Design review of a minibinder against a sigma-70 region 2 domain protein

The surface covered by the binder lay mainly along a helical stretch near the C-terminus of the target, an RNA polymerase sigma-70 region 2 domain-containing protein from Bacillota. This stretch began with charged side chains and continued into a largely nonpolar run of glycine, alanine, leucine and phenylalanine. The starting design, an 82-residue minibinder, met it with its first two helices.

Target sequence: MPKTFPPSNYGISAQPALEKYFIQTGFYDLLPLALQLAEEQGFNQDEIIEAICKVNDKFDQYPPTKNRTAWFKTVFQEKLKEARGDILAFQAARKFRQCN

Starting binder: SNKNSPLSEKEVEKIFKMLLKLFIKPLKELKKKKEKDVYTILFYFAKKFLKYVAGTSDEEDDYYDKFIKKVAKKILPKTLNQ

The two are predicted to dock like this:
């Protein structure tokens, strides 16, 4: 459901925004894999963008030592779950502050 | 409660129950679809929500993570299996 979020902010060019984040984090070569993993579990584009940023943070602290692709599969799937939690929390906090 | 006091376990439980009311339908759908990470997603949700709403810090994570896990174990199985 692409219209469940405020559609006017980033709904115009979803694919270019996603590619930009993967290029900027240095994981553009793994974008097809990331899309496959996210689609299998039903994650949306906002969650993918947040997840790749979190992957980059972990890469800066704990880069892969052997198999970069296997490392990415494990870390990205973990970060998708974290991103979903974070985005849900942001939405809930907005509603909470509007009501209070 | 107090401006600088940490939230009590009862206050964390109240917030967690409110979160469950807001998201009970999506959580039940995830469990039916064999989503084994429902607890993981909800844990991150509750943790980040406390930081946004109550202004809790990363330094307080050990204190609040304990309560979030305890409350989740107590009430999630009843809520999701009903």

All structures and binding effects described here were estimated by computation, and only experiments could confirm them. Each mutant was built on, and compared with, the best design at that point, called the reference.

F67L ranked far better than the starting design and became the reference. Position 67 sat in binder helix 3, where neither phenylalanine nor leucine made lasting contact with the target. Elsewhere, binder Tyr44 gained a hydrogen bond to target Glu78, while binder Lys48 lost its salt bridge to target Asp86. The smaller leucine may have let the binder's helices settle differently, but the contacts alone did not explain so large a gain.

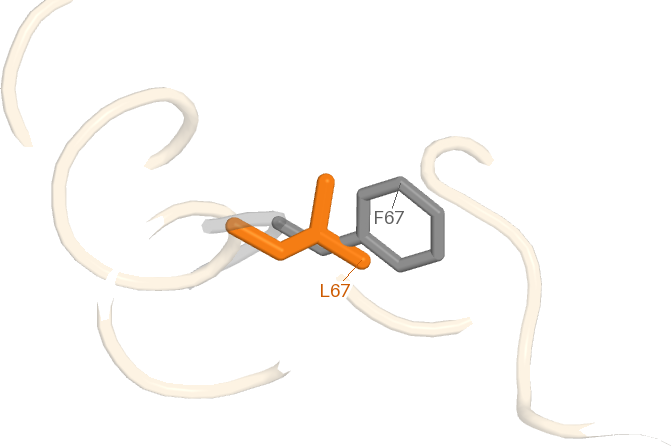
The F67L site, with the old side chain in gray and the new one in orange; target residues, blue in the close-ups, were too distant to be drawn here. Only one of the repeated predictions is pictured each time, with dashes for its possible hydrogen bonds; the text goes by what most predictions agree on, which may be fewer bonds.

F45I+V53Y was predicted to impair binding and was not kept. In helix 2, Phe45 had covered target Gly85, Leu88, Ala89 and Ala92, and the shorter isoleucine no longer reached Ala92. Tyr53 retained valine's contact with target Phe96 but lost Ala93. New contacts from binder Tyr44 and Tyr52, to target Glu78 and Arg97 respectively, did not compensate. Poorer coverage of the two alanines was a plausible cost, though neither mutation was tested alone.

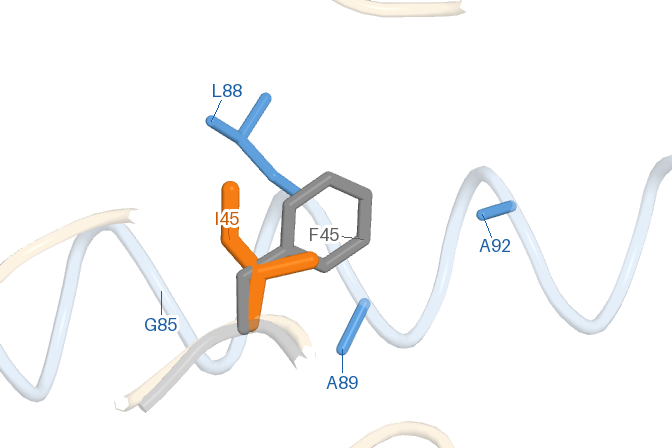
F45I beside target Gly85, Leu88, Ala89 and Ala92.

K33M ranked about level with the reference, which stayed in place. The lysine, in a binder loop, had only grazed target Glu40, Gln41 and Gly42, whereas methionine rested against target Phe43. A flexible, sulfur-containing side chain generally suits an aromatic ring, but this contact brought no clear advantage by itself.

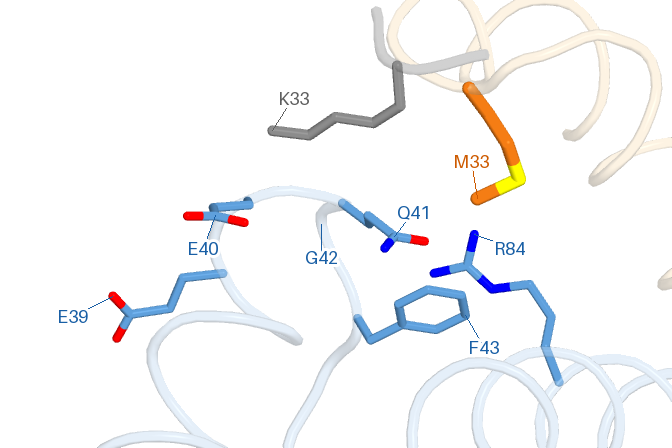
K33M with target residues Glu39 through Phe43 and Arg84.

K33R+D37N was predicted to destabilize the complex strongly and was set aside. Arg33 found no steady partner on the target. In helix 2, Asp37 had formed a salt bridge with target Lys81; asparagine stayed against that lysine but offered only a neutral hydrogen bond. Binder Phe23 also lost contact with target Ala92. Removing the charge pair seemed the likeliest cause, although the arginine could have contributed.

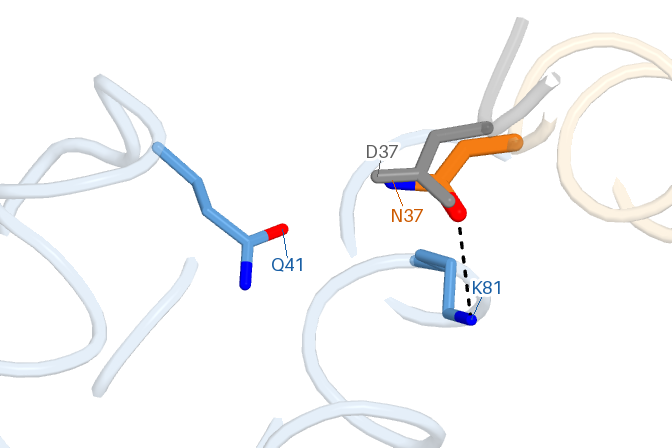
D37N with target Gln41 and Lys81.

F23I+K33M+K48R was predicted to improve binding, and all three mutations joined F67L in the reference. In helix 1, Ile23 only brushed target Leu88 and Ala92, where phenylalanine had packed. Its neighbor Leu22 now lay against Ala92 and made a backbone hydrogen bond to target Lys95. Met33 again met target Phe43, and binder Tyr44 added packing against target Glu78.

In helix 2, Arg48 kept the lysine's contacts with target Asp86 and Ala89 and restored the salt bridge to Asp86, despite lying near the positive charge of target Lys54. Since K33M alone had been neutral, the gain probably involved position 23, position 48 or the combination.

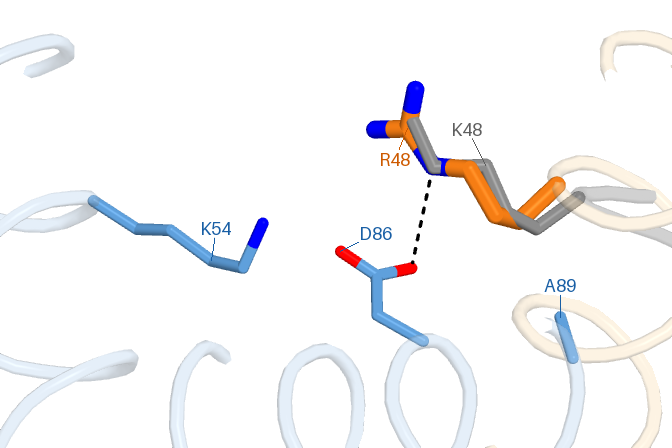
K48R among target Lys54, Asp86 and Ala89.

P26M+I41D ranked far worse and was dropped. No reliable bound arrangement was obtained, so only the old contacts offered clues. Pro26 in helix 1 had rested on target Leu88, and Ile41 in helix 2 on target Lys81 and Arg84. Although those two target residues carry positive charges, their long hydrocarbon stems can support nonpolar packing, for which aspartate is poorly suited. Replacing the proline might also have reshaped helix 1.

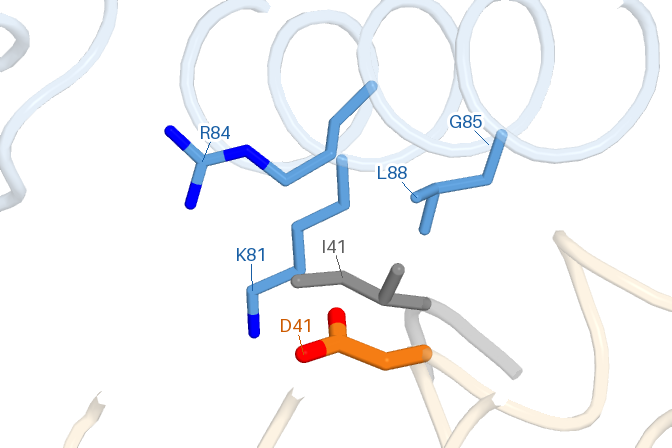
I41D with target Lys81, Arg84, Gly85 and Leu88.

K21N+F45A+V71I was predicted to destabilize the complex, leaving the reference unchanged. Positions 21 in helix 1 and 71 in helix 3 had no steady target contact before or after. Ala45 kept target Gly85 and Leu88 but gave up Ala89 and Ala92. Helix 1 also changed its contacts: Leu19 and Leu22 replaced Pro26 on target Leu88, Met18 left target Phe96, and the hydrogen bond to target Lys95 disappeared. The loss could not be assigned to any one mutation.

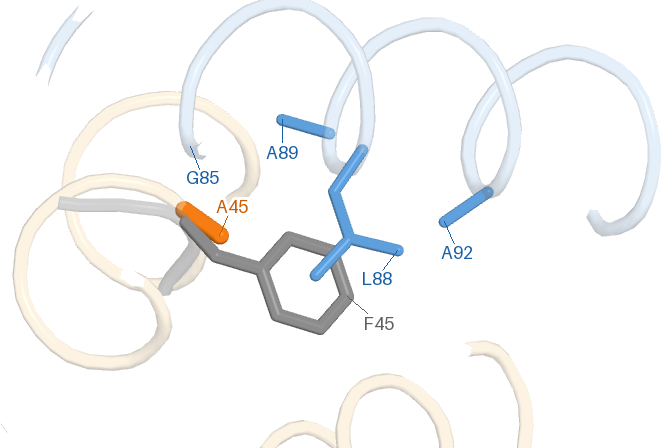
F45A facing target Gly85, Leu88, Ala89 and Ala92.

I41D+F45L+R48Y ranked worse and was not carried forward. Asp41 scarcely reached target Arg84 and no longer packed against Lys81, while Leu45 held only target Leu88 and Ala89. Tyr48 exchanged the salt bridge with target Asp86 for hydrogen bonds to Lys54 and Glu82, and binder Tyr52 gained one to Asp86. These polar contacts apparently did not offset the losses, which extended to the contacts of binder Leu22 and Pro26.

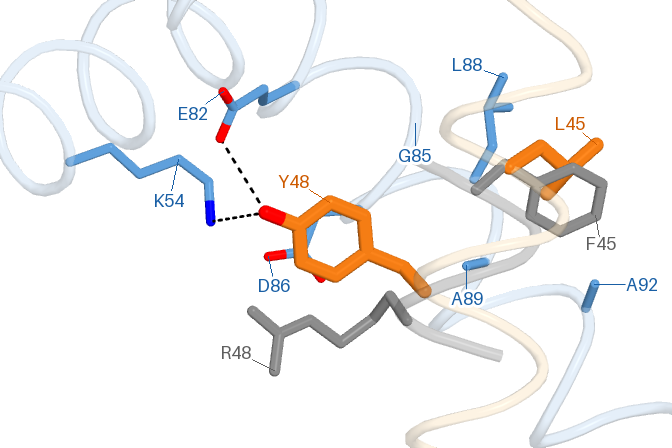
R48Y and F45L with target Lys54, Glu82, Asp86, Leu88, Ala89 and their neighbors.

I24K+F45A was predicted to stabilize the complex and became the new reference. Ala45 touched only target Gly85, giving up the ring's contacts with Leu88, Ala89 and Ala92, while binder Leu22 gained target Phe96. Position 24 in helix 1 made no steady target contact with either side chain. A small residue opposite glycine can let helices approach closely, and lysine may have suited position 24 better than a hydrophobic residue did. However, F45A had also appeared in a mutant that ranked worse, so the accompanying mutations mattered and its own contribution remained uncertain.

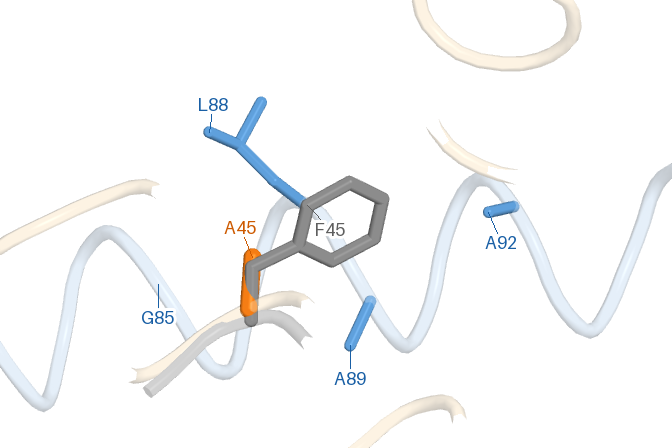
F45A opposite target Gly85, with Leu88, Ala89 and Ala92 also drawn.

R48Q+Y52M left predicted binding essentially unchanged and was not adopted. Gln48 lay against target Asp86, Ala89 and Phe90, lacking both the salt bridge to Asp86 and the like-charge encounter with target Lys54. Those two changes may have offset each other. Farther along helix 2, Met52 preserved tyrosine's contacts with target Phe90 and Ala93, though not Ala89, suggesting that an aromatic ring was not essential there.

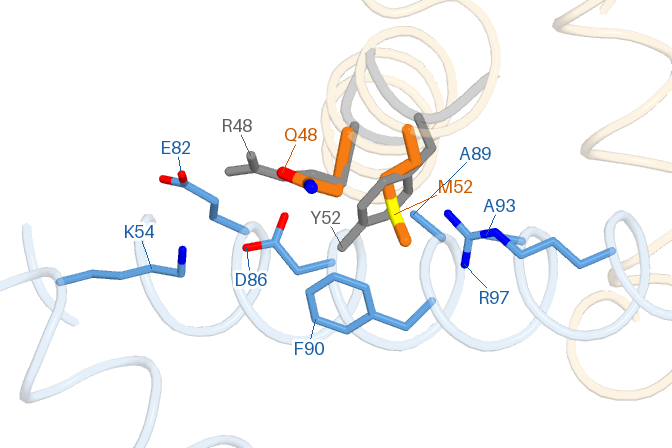
R48Q and Y52M with target residues including Lys54, Asp86, Ala89, Phe90 and Ala93.

I23A was predicted to impair binding severely, so isoleucine stayed. Alanine still touched target Leu88, but contacts shifted along helix 1. Binder Met18 and Leu22 both left target Phe96, and Leu22 lost its hydrogen bond to target Lys95. Meanwhile, binder Pro26 gained a backbone hydrogen bond to target Arg84, and binder Leu30 met target Gly42 and Phe43. The bulk of isoleucine therefore appeared to help position the whole helix.

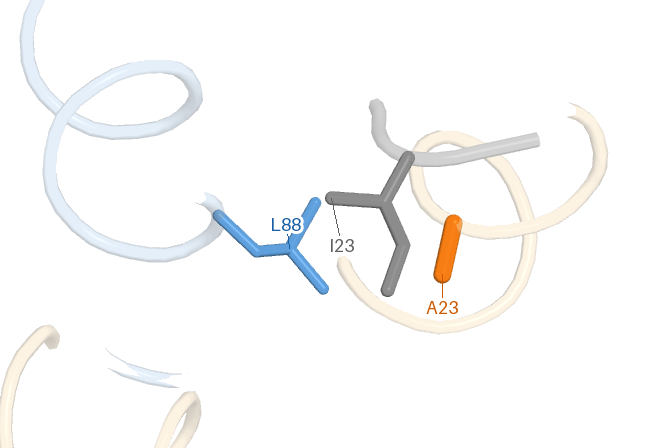
I23A beside target Leu88, with the old binder laid onto the new pose.

M18E ranked about the same, and the reference was retained. Glutamate at this helix 1 position lay against target Phe96 as methionine had, and binder Phe49 gained a contact with the same ring. The position seemed tolerant, perhaps because glutamate could pack through its methylene groups while leaving its charge in water.

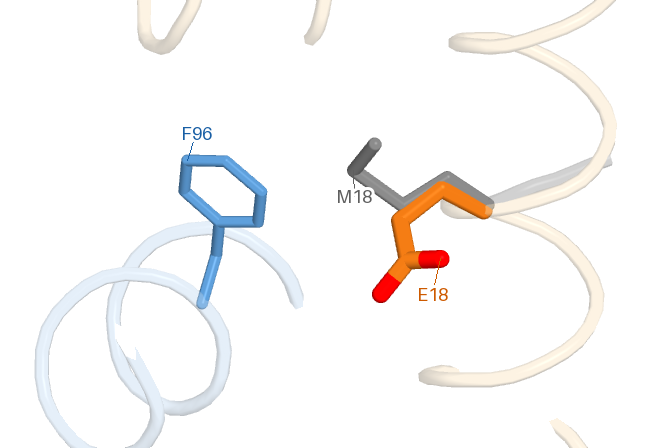
M18E next to target Phe96.

L30V+M33W+A45R ranked far worse and was discarded. The mutant could not be placed on the target with confidence. In the reference, Leu30 of helix 1 had lightly touched target Arg84 and Leu88, Met33 had met target Phe43, and Ala45 had faced target Gly85. A long, charged arginine may have been hard to accommodate between the helices, but the bulky tryptophan or the shorter valine could also have been responsible.

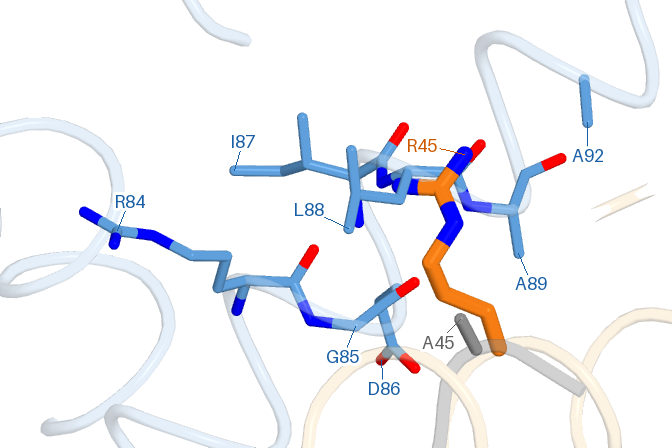
A45R laid onto the earlier design's pose, with target Arg84 through Ala89 and Ala92.

F16Y+Y52D was predicted to impair binding and was not kept. Position 16 in helix 1 had no lasting target contact in either form. Tyr52 had covered target Ala89, Phe90 and Ala93, whereas aspartate engaged none of them. Binder Leu22 also lost target Phe96 and its hydrogen bond to Lys95, and binder Pro26 left target Leu88. A short, charged side chain probably could not serve this nonpolar patch as tyrosine and methionine had, although an effect of F16Y was not excluded.

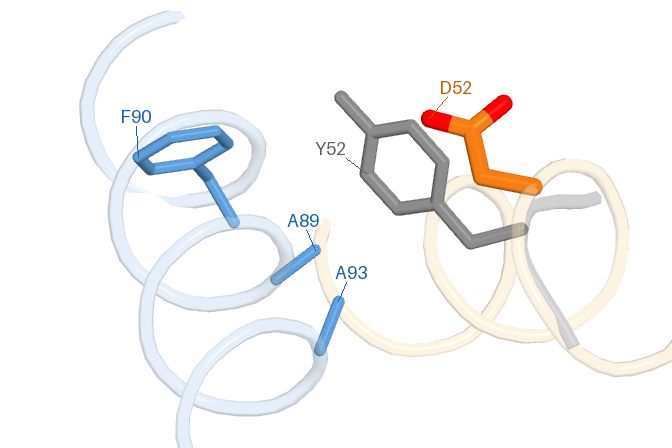
Y52D with target Ala89, Phe90 and Ala93.

I23Y ranked worse, and the reference again kept isoleucine. Tyrosine reached target Arg84 as well as Leu88, and binder Ala45 and Val53 picked up target Leu88 and Ala93, respectively. Yet the same helix 1 contacts with target Lys95 and Phe96 vanished as with I23A. A large ring, like a very small side chain, seemed to unseat that part of the helix, though at a lower cost.

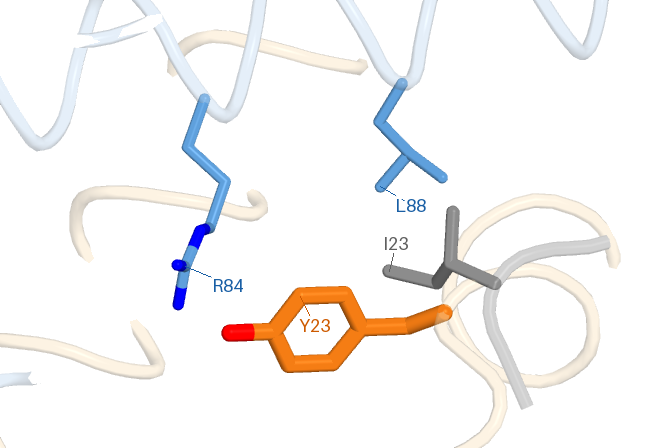
I23Y with target Arg84 and Leu88, the old binder superimposed on the new pose.

F49R was predicted to destabilize the complex greatly and was rejected. Phe49 in helix 2 had lain across target Ala92 and Ala93, and with arginine no dependable model of the complex emerged. Two alanine methyl groups offer a good seat for a ring but nothing to balance a charge. As a single mutation, this gave direct evidence that the prediction was sensitive to position 49.

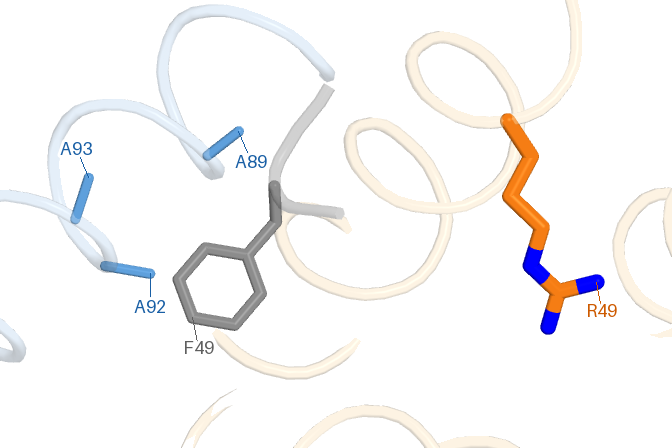
F49R placed on the earlier design's pose, near target Ala89, Ala92 and Ala93.

I23E+F49V ranked far worse and was also left behind. Glu23 stayed against target Leu88 and formed a salt bridge with Arg84, while Val49 touched target Ala89 instead of Ala92 and Ala93. In helix 1, Ile15 and Leu19 gained contacts, but Leu22 lost target Phe96 and its hydrogen bond to Lys95, and Pro26 lost Leu88. Both mutated positions had been sensitive on their own, and the new charge pair evidently could not make up for the altered packing.

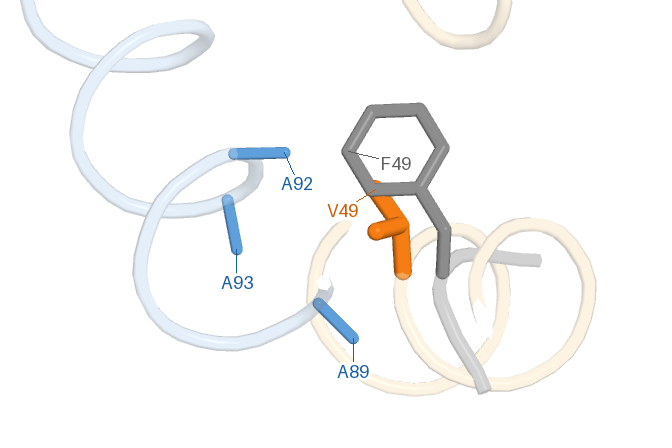
F49V with target Ala89, Ala92 and Ala93.

L30Y+I41L was predicted to impair binding sharply, and the reference stood. No trustworthy placement was found from which to read new contacts. Tyrosine may have crowded the space where Leu30 had skimmed target Arg84 and Leu88. Alternatively, leucine, branched differently from isoleucine, may have fitted poorly against target Lys81 and Arg84. The two possibilities were not separated.

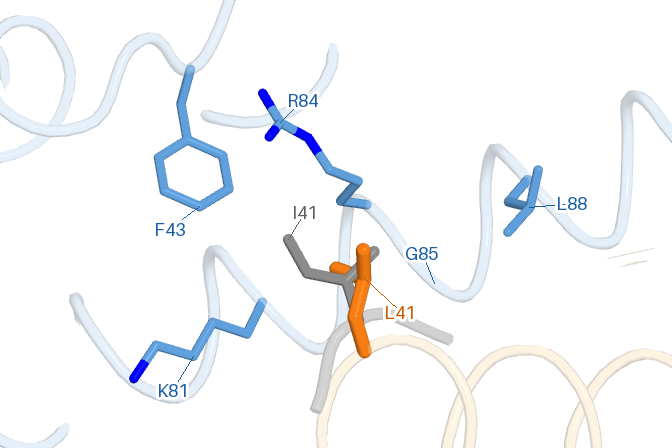
I41L with target Phe43, Lys81, Arg84, Gly85 and Leu88.

The best design overall was the reference established by I24K+F45A, which carried F23I+I24K+K33M+F45A+K48R+F67L. It ranked far better than the start, and its interface was predicted with confidence.

Final binder: SNKNSPLSEKEVEKIFKMLLKLIKKPLKELKKMKEKDVYTILFYAAKRFLKYVAGTSDEEDDYYDKLIKKVAKKILPKTLNQ

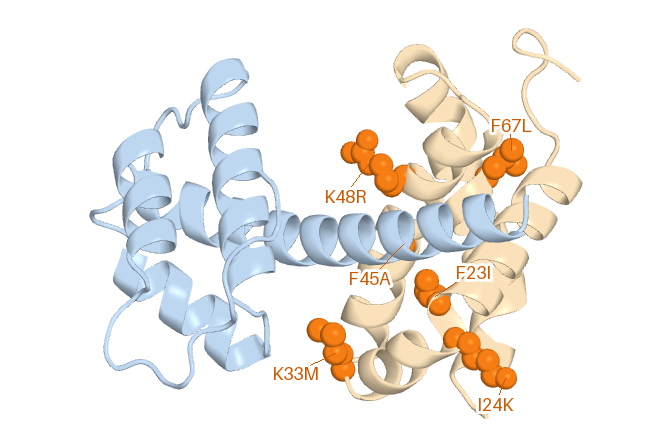
The whole final complex, with the target in pale blue, the binder in pale orange and the side chains that differ from the start as orange spheres.

The predictions favored a binder that laid nonpolar side chains along the target helix from Gly85 to Phe96. On binder helix 2, this meant phenylalanine at 49 over target Ala92 and Ala93, and a sizable uncharged residue at 52 over target Phe90. Alanine served at 45, opposite target Gly85, at least alongside Lys24. On helix 1, isoleucine at 23 was preferred to alanine or tyrosine, with Pro26 on target Leu88 and Leu22 against target Lys95 and Phe96. Away from the interface, leucine was strongly preferred to phenylalanine at binder position 67.

At the charged end of the site, the favored design paired binder Asp37 with target Lys81, packed binder Ile41 against target Lys81 and Arg84, and hydrogen-bonded binder Tyr44 to target Glu78. There was some latitude at binder positions 18 (methionine or glutamate), 33 (lysine or methionine) and 48 (arginine, or glutamine together with Met52). The clearest things to avoid were arginine at 49 and alanine or tyrosine at 23. On the less direct evidence of combined mutations, the predictions also disfavored removing the charge at 37, replacing Ile41, shrinking Phe49, and placing charged side chains at 23, 45 or 52.